# Minibinder mutations at the interface with a CpcT/CpeT lyase

The target was chromophore lyase CpcT/CpeT 3 from Synechococcus sp.

Target sequence: MSVSPQLAQLATWMAGHFNNLHQAIAEPVWFANIHVYQCPLPWSVFQGIGFYVEQLYDIYPDQPYRQRVIHLFETPDGIRIQNYALGSPEAYKCAGRDLGKLASLAAAELELLPGCAVQVEWTGSCYRGRSVPGKGCIVERKGRTTYLYSEFEIGADYFHSLDQGRDPETDQVVWGSLSGPFRFVKKQDFSCYLPRWS

Starting binder sequence: MKMYEEEYNKLLEEVGDIVLDMLEAGEDSKDVREKAVNMLFDDPIEKFHADHVLRYLIAEWLKNKDSGKKSRKEWRELIVKVFKSVPPAFY

Backbone model:
């Protein structure tokens, strides 16, 4: 399996520690101070490019509100990002600040989330991703069903991300971003941890 | 049979009215936030987020309450929007 120049560039840009402190200061009504860690995984997990991703509030750094593994791969329509759940997310908490924890992560620990994929396209200057249609990415909240809608934009030193929980019946937002995306800036580059594919 | 979005909006509007009633009565921001957050959320992380964003919205209300630029209905809509912005503690 080859890695195209675009897939390689996307992986390079995604590999990092990101934060939105500037945004949290400027717009505190709408944006908490968040850290996102996108940590390269060994090639062997997918026979391809994978990341461990954790997202957390600055003041609750040991309690991620989102932990995922993602697989990045080529399709005829562009790059796809497929989400997986971890069977034991507790084992990998704080791995964004201790990347060595990820060395033993194996595909057998992952649960495919089939409706939780993002389709990615090159715009001429950045990559943009959007949830695949079908409303298949389910997030239960207080015993009620929502579906996750996600979109993002990523460039060399930034990552803008929007997550919304939507009512499957009305498509209206029930929780999440209502005042535009989180505007993360890359604070630390993890591209040196990407596996070698050439 | 009501949709989740409709039921949640109704609850958020009721809590928004309580927030505005307490603020107009001159109650302290901390007491207003504690009441509202505990009516809506159980998880400590969700409560932290809700308290954080509501604190800044109340500060905006206090700064602008005598300006006449926003109606009570418009303030309630902002409060509802702020509560909706709070994601699940884990997803």
């Amino acid at each position: 399996m080859s890695v195209s120049p675009q897939l390689a560039q996307l992986a390079t840009w995604m590999a990092g520690h990101f934060n939105n402190l500037h945004q949290a200061i400027a717009e505190p009504v709408w944006f908490a101070n968040i850290h996102v860690y996108q940590c390269p995984l060994p090639w062997s997990v997918f026979q391809g490019i994978g990341f461990y991703v954790e997202q957390l509030y600055d003041i609750y750094p040991d309690q991620p509100y989102r932990q995922r593994v993602i697989h990045l791969f080529e399709t005829p329509d562009g790059i796809r990002i497929q989400n997986y759940a971890l069977g034991s997310p507790e084992a990998y908490k704080c791995a964004g600040r201790d990347l060595g924890k990820l060395a033993s992560l194996a595909a057998a620990e992952l649960e495919l989330l089939p409706g939780c994929a993002v389709q990615v396209e090159w715009t001429g200057s950045c990559y943009r991703g959007r949830s695949v249609p079908g409303k298949g990415c389910i997030v239960e909240r207080k015993g009620r069903t929502t579906y996750l809608y996600s979109e993002f934009e990523i460039g060399a030193d930034y990552f803008h991300s929007l997550d919304q929980g939507r009512d499957p019946e009305t498509d209206q937002v029930v929780w999440g971003s209502l005042s535009g995306p989180f505007r993360f800036v890359k604070k630390q580059d993890f591209s040196c941890y990407l596996p070698r594919w050439s | 049979m009501k949709m989740y979005e409709e039921e949640y909006n109704k609850l958020l509007e009721e809590v928004g009215d309580i927030v505005l009633d307490m603020l107009e009565a001159g109650e302290d921001s901390k007491d207003v936030r504690e009441k509202a957050v505990n009516m809506l959320f159980d998880d400590p992380i969700e409560k932290f987020h809700a308290d954080h964003v509501l604190r800044y919205l109340i500060a905006e209300w206090l700064k602008n309450k005598d300006s006449g630029k926003k109606s009570r209905k418009e303030w309630r809509e902002l409060i509802v929007k702020v509560f909706k912005s709070v994601p699940p503690a884990f997803y």

Every structure and every verdict on binding here came from prediction, not measurement.

## Helix 3 and the target's tyrosines

Trial 1 put I45H/V53S into binder helix 3, and the pair was computed to be favorable. I45 had rested against target Y57 and Y60. The histidine kept those neighbors, reached target Y65 and hydrogen-bonded to the backbone of target Q63. At position 53, serine replaced a nonpolar contact with target V29 by a hydrogen bond to its backbone. Both sites may suit side chains that can pair with target backbone groups, although neither mutation was tested alone. Both were carried forward.

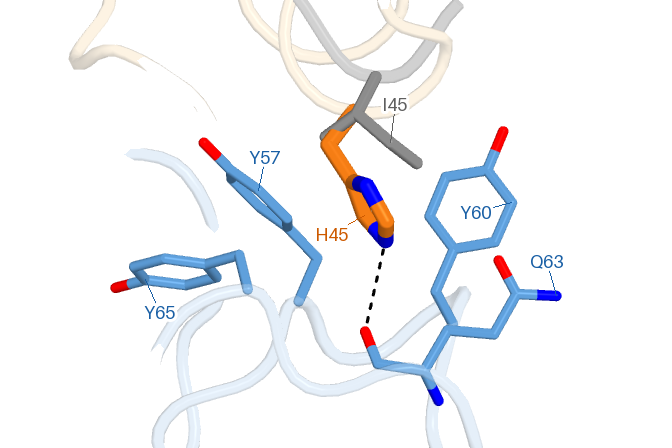
Binder mutation I45H, with the old side chain in gray, the new one in orange and target Y57, Y60, Q63 and Y65 in blue. In every panel, a dashed line is a polar contact in that particular model; the text follows the consensus of the predictions, so the two can differ.

Trial 2, F48Y in the same helix, was computed to be neutral. Either ring lay against target Y57, I59 and Y60, and the added hydroxyl found no hydrogen-bond partner on the target, so the ring itself probably did the work. The best design so far kept F48.

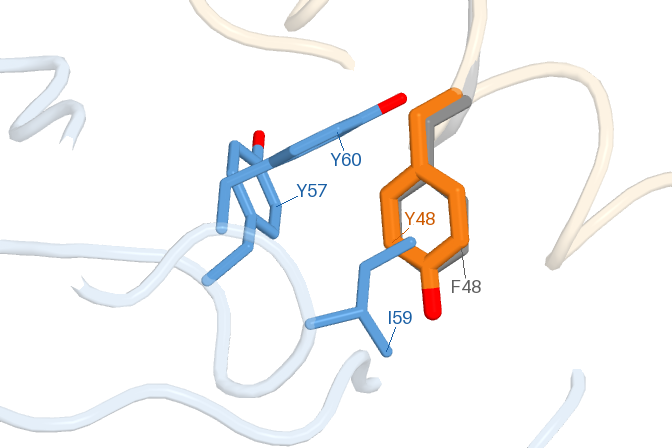
Binder mutation F48Y beside target Y57, I59 and Y60.

## The chain ends and the helices between them

Trial 3 combined E5K/H49I/F90W, and the calculation showed no real preference. In helix 1, E5 had sat near the like charge of target D167. Lysine formed salt bridges with target D167 and E169, but came close to the positive R144. In helix 3, isoleucine still touched target Y57 but could not reproduce the hydrogen bond from H49. In the C-terminal loop, W90 lay along target R66 and Q67, with its backbone bonded to target Y65 and R68. Gains and losses may have canceled, and none of the mutations was kept.

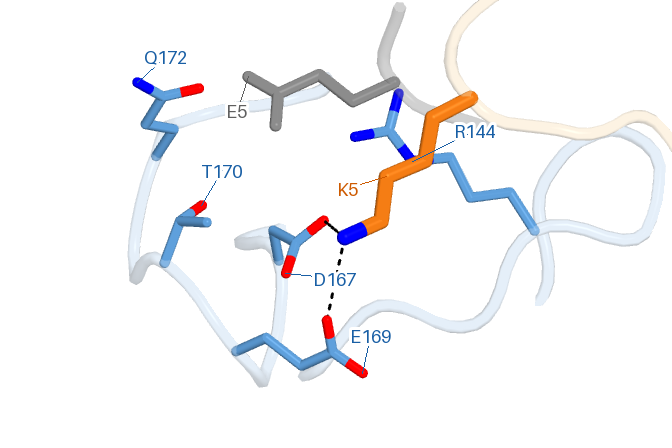
Binder mutation E5K among target R144, D167, E169, T170 and Q172.

With Y4S alone, the design in trial 4 was expected to be a slightly stronger binder. Y4, in the N-terminal loop, had leaned on target R144 and hydrogen-bonded to it through the backbone, whereas serine only grazed it. Binder E5 also lost its contacts with target T170 and Q172, and binder Y8 left target V174. These losses do not explain the small gain. S4 became part of the best design so far.

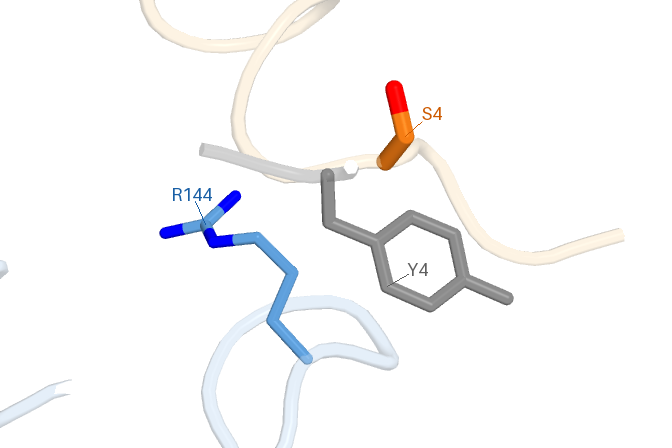
Binder mutation Y4S next to target R144.

Trial 5 made H45V/Y56W in helix 3 and left predicted binding about the same. Valine sat against target Y57 and Y60, giving up the histidine's contact with target Y65 and its bond to the Q63 backbone. W56 covered target P28 and V29, as the smaller tyrosine had. The bond from H45 therefore seemed dispensable, unless the tryptophan made up for it. The pair was dropped.

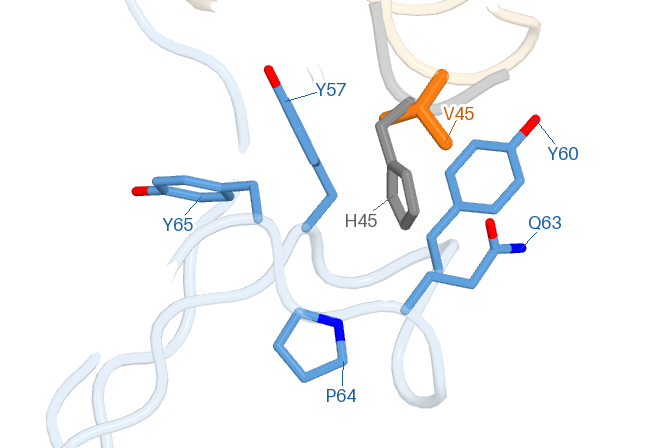
Binder mutation H45V with target Y57, Y60, Q63, P64 and Y65.

In trial 6, K2S/E5F/L78M was neither favored nor disfavored by the calculation. Phenylalanine removed the negative charge near target D167 and spread across target R144, T145, T146, D167 and V174. However, S2 lost the lysine's contact with target G143, and M78 in helix 4 hardly reached target W30, against which leucine had rested. Looser packing there could have offset a benefit at position 5. The best design so far was unchanged.

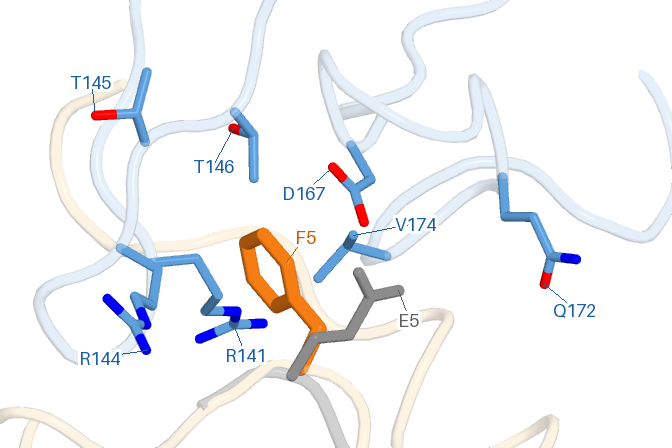
Binder mutation E5F near target R144, T145, T146, D167 and V174.

Trial 7 tested K2S by itself, and it was computed to be neutral. Lysine had lain against target G143, while serine only brushed target K142 and G143. This suggested that the side chain at position 2 contributed little, and K2 stayed.

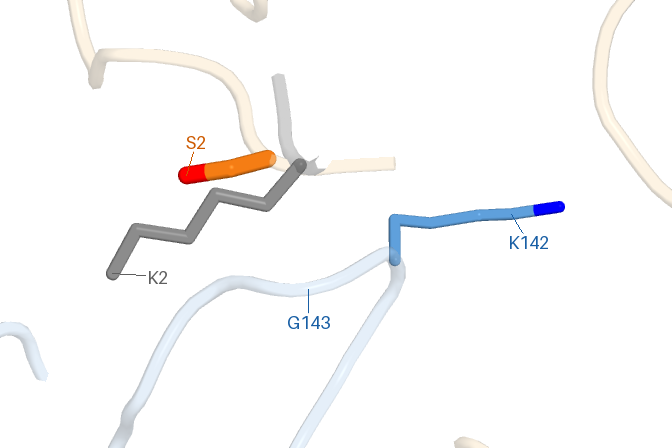
Binder mutation K2S beside target K142 and G143.

## The C-terminal loop and the target's strands

Trial 8, K2S/V82I/F90D, gave a design expected to bind about as well as the best design so far. S2 again made little contact, and the larger I82 in helix 4 reached target V29 as well as W30. D90 kept the backbone pairing with target Y65 but traded ring packing for a salt bridge and a backbone hydrogen bond to target R68. Charged groups are costly to remove from water, which may be why the salt bridge brought no evident gain. The set was not kept.

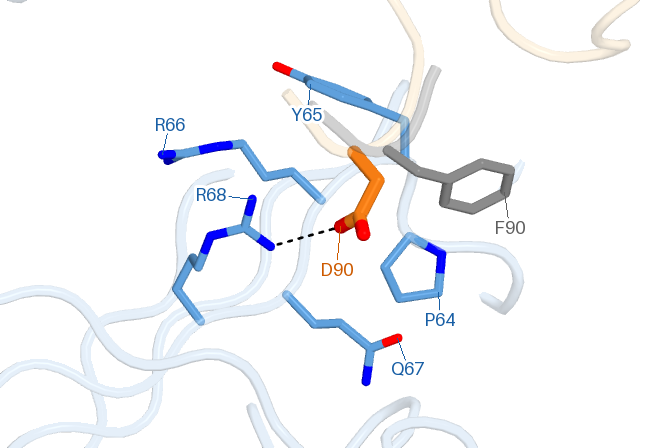
Binder mutation F90D along target P64, Y65, R66, Q67 and R68.

Trial 9 introduced E5L/F48Y/F90N, which the calculation slightly favored. Leucine shifted the contacts of position 5 from target R144 to D167 and Q172, without the glutamate's repelling charge. Y48 occupied the same patch as F48. N90 lost the ring contact with target Y65 but preserved the backbone pairing, bonded to the backbone of target Q67, and engaged target R68 through both its side chain and its backbone.

An amide can both donate and accept hydrogen bonds, which plausibly suits this stretch of strand. Since F48Y alone had been neutral, the gain more likely came from L5, N90 or both. All three mutations were carried forward.

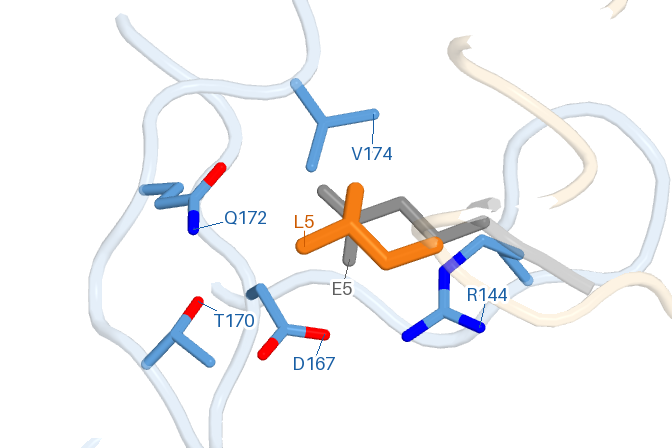
Binder mutation E5L among target R144, D167, T170, Q172 and V174.

The design in trial 10, with M3E/H45V/Y91F, was expected to be a weaker binder. E3 added a salt bridge to target R144 from the N-terminal loop, while V45 kept target Y57 but lost Y65 and the bond to Q63. Binder Y91 had nestled among target R66, V139, L148, D163 and W175, hydrogen-bonding to D163. Phenylalanine filled the same site but had no hydroxyl for that bond, and binder N90 also lost its bond to target Q67.

Because H45V had been tolerated in trial 5, the likeliest cause was leaving the target's aspartate without its partner beside a nonpolar ring. Y91F was not isolated, so this remained an inference. All three mutations were discarded.

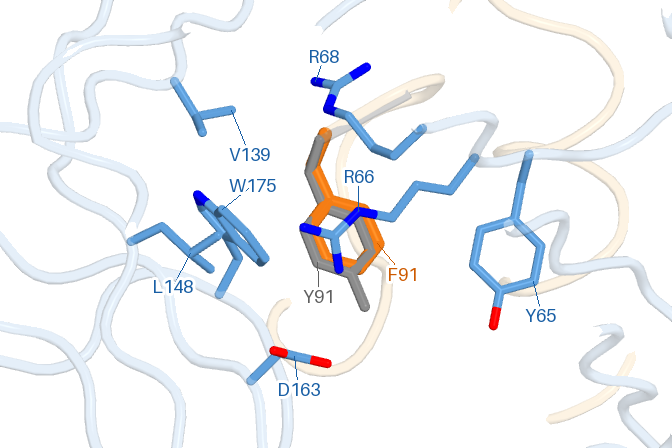
Binder mutation Y91F surrounded by target Y65, R66, R68, V139, L148, D163 and W175.

## The target loop from Q172 to L178

Trial 11 brought together K2S/Y56I/K84H and was computed to make little difference. S2 remained at the fringe, and I56 met target P28 and V29 as tyrosine had, suggesting that this nonpolar spot did not require a ring. In helix 4, H84 retained the lysine's backbone pairing with target G176 and its contact with L178, and added a hydrogen bond to the backbone of target V174. Elsewhere, binder L57 lost touch with target V29. Nothing was carried forward.

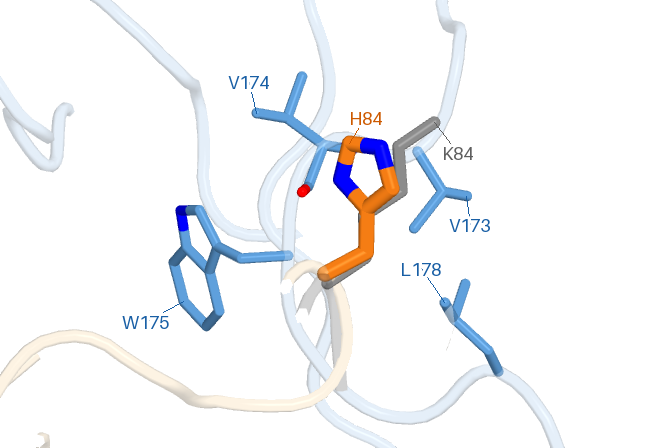
Binder mutation K84H beside target V173, V174, W175 and L178.

For trial 12, N9Y in helix 1, the calculation was again indifferent. Asparagine had only skimmed target Q172, and tyrosine extended toward target V173 and V174 without settling against them. The position was probably too peripheral for extra bulk to matter, and N9 stayed.

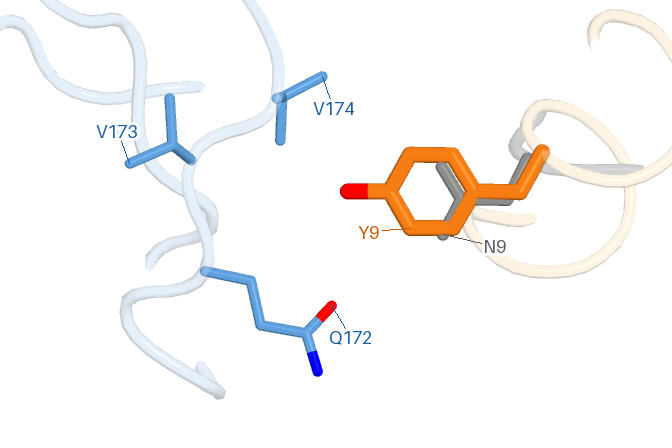
Binder mutation N9Y near target Q172, V173 and V174.

## The patch around target Y57 and Y60

Trial 13 made the reversal Y48F, which was computed to be neutral. Contacts with target Y57, I59 and Y60 survived removal of the hydroxyl. This agreed with trial 2 and supported the view that position 48 had added little in trial 9. The best design so far kept Y48.

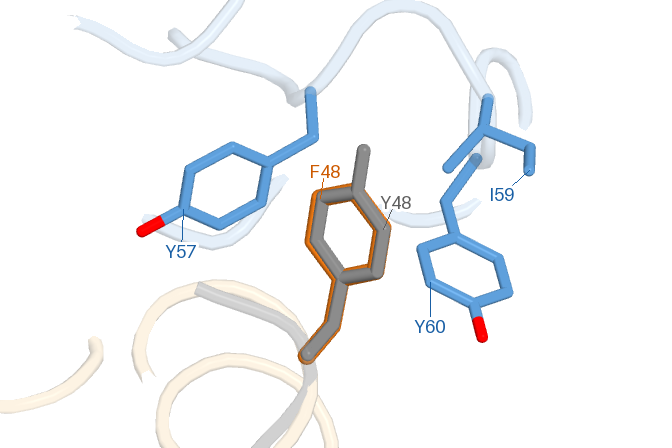
Binder mutation Y48F against target Y57, I59 and Y60.

Trial 14 combined S4D/H45L/K84H, and the result was expected to be neither a stronger nor a weaker binder. Despite its opposite charge, D4 engaged target R144 no more than serine had. L45 gave up the hydrogen bond to target Q63 but fitted against target Y57, Y60, Q63 and Y65, so broader packing may have replaced the polar contact. H84 again bonded to the backbone of target V174 with no net benefit to the design. These mutations were set aside.

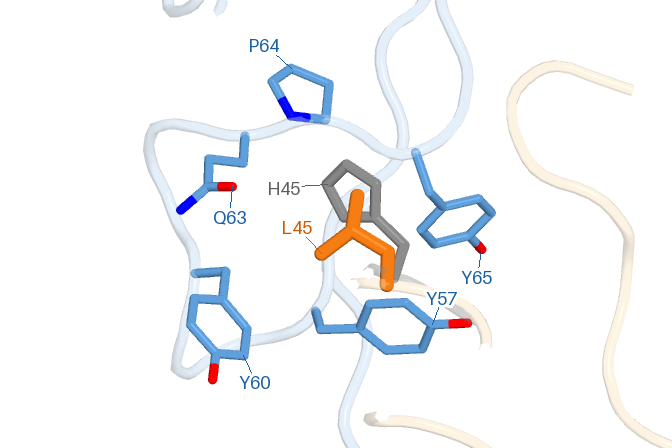
Binder mutation H45L with target Y57, Y60, Q63, P64 and Y65.

## The whole interface

The best design overall came from trial 9 and carried Y4S/E5L/I45H/F48Y/V53S/F90N. It was expected to be a far stronger binder than the start, and its interface was predicted with confidence.

Final binder sequence: MKMSLEEYNKLLEEVGDIVLDMLEAGEDSKDVREKAVNMLFDDPHEKYHADHSLRYLIAEWLKNKDSGKKSRKEWRELIVKVFKSVPPANY

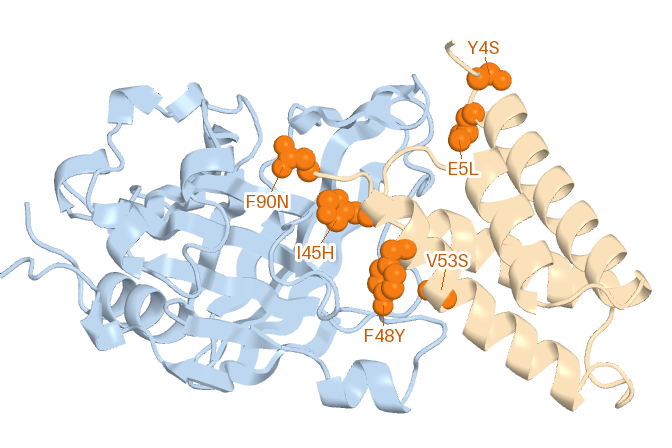
The final complex, with the target in pale blue, the binder in pale orange and side chains that differ from the start as orange spheres.

The predictions favored a binder whose C-terminal loop made hydrogen bonds to the target's strands. That meant tyrosine at 91, with its ring among target V139, L148 and W175 and its hydroxyl on D163, and probably a neutral amide at 90 facing target Q67 and R68. Nearby, binder P87 and P88 rested on target W175 and binder E46 formed a salt bridge with target R141, although these were never varied.

In helix 3, the predictions favored histidine at 45 together with serine at 53, both bonding to the target's backbone, though leucine or valine at 45 was tolerated in some combinations. Either phenylalanine or tyrosine served at 48, and several bulky side chains at 56 covered target P28 and V29. In helix 4, binder L78, K81 and V82 enclosed target W30, and no set that changed this group improved the prediction.

Near the N-terminus, the calculation slightly preferred a small serine to tyrosine at 4, and possibly an uncharged leucine at 5 beside target D167. Mutations at 2, 9 and 84 brought no evident gain, nor did any set that added a salt bridge. The change to avoid was M3E/H45V/Y91F, most plausibly because it removed the hydroxyl that paired with target D163.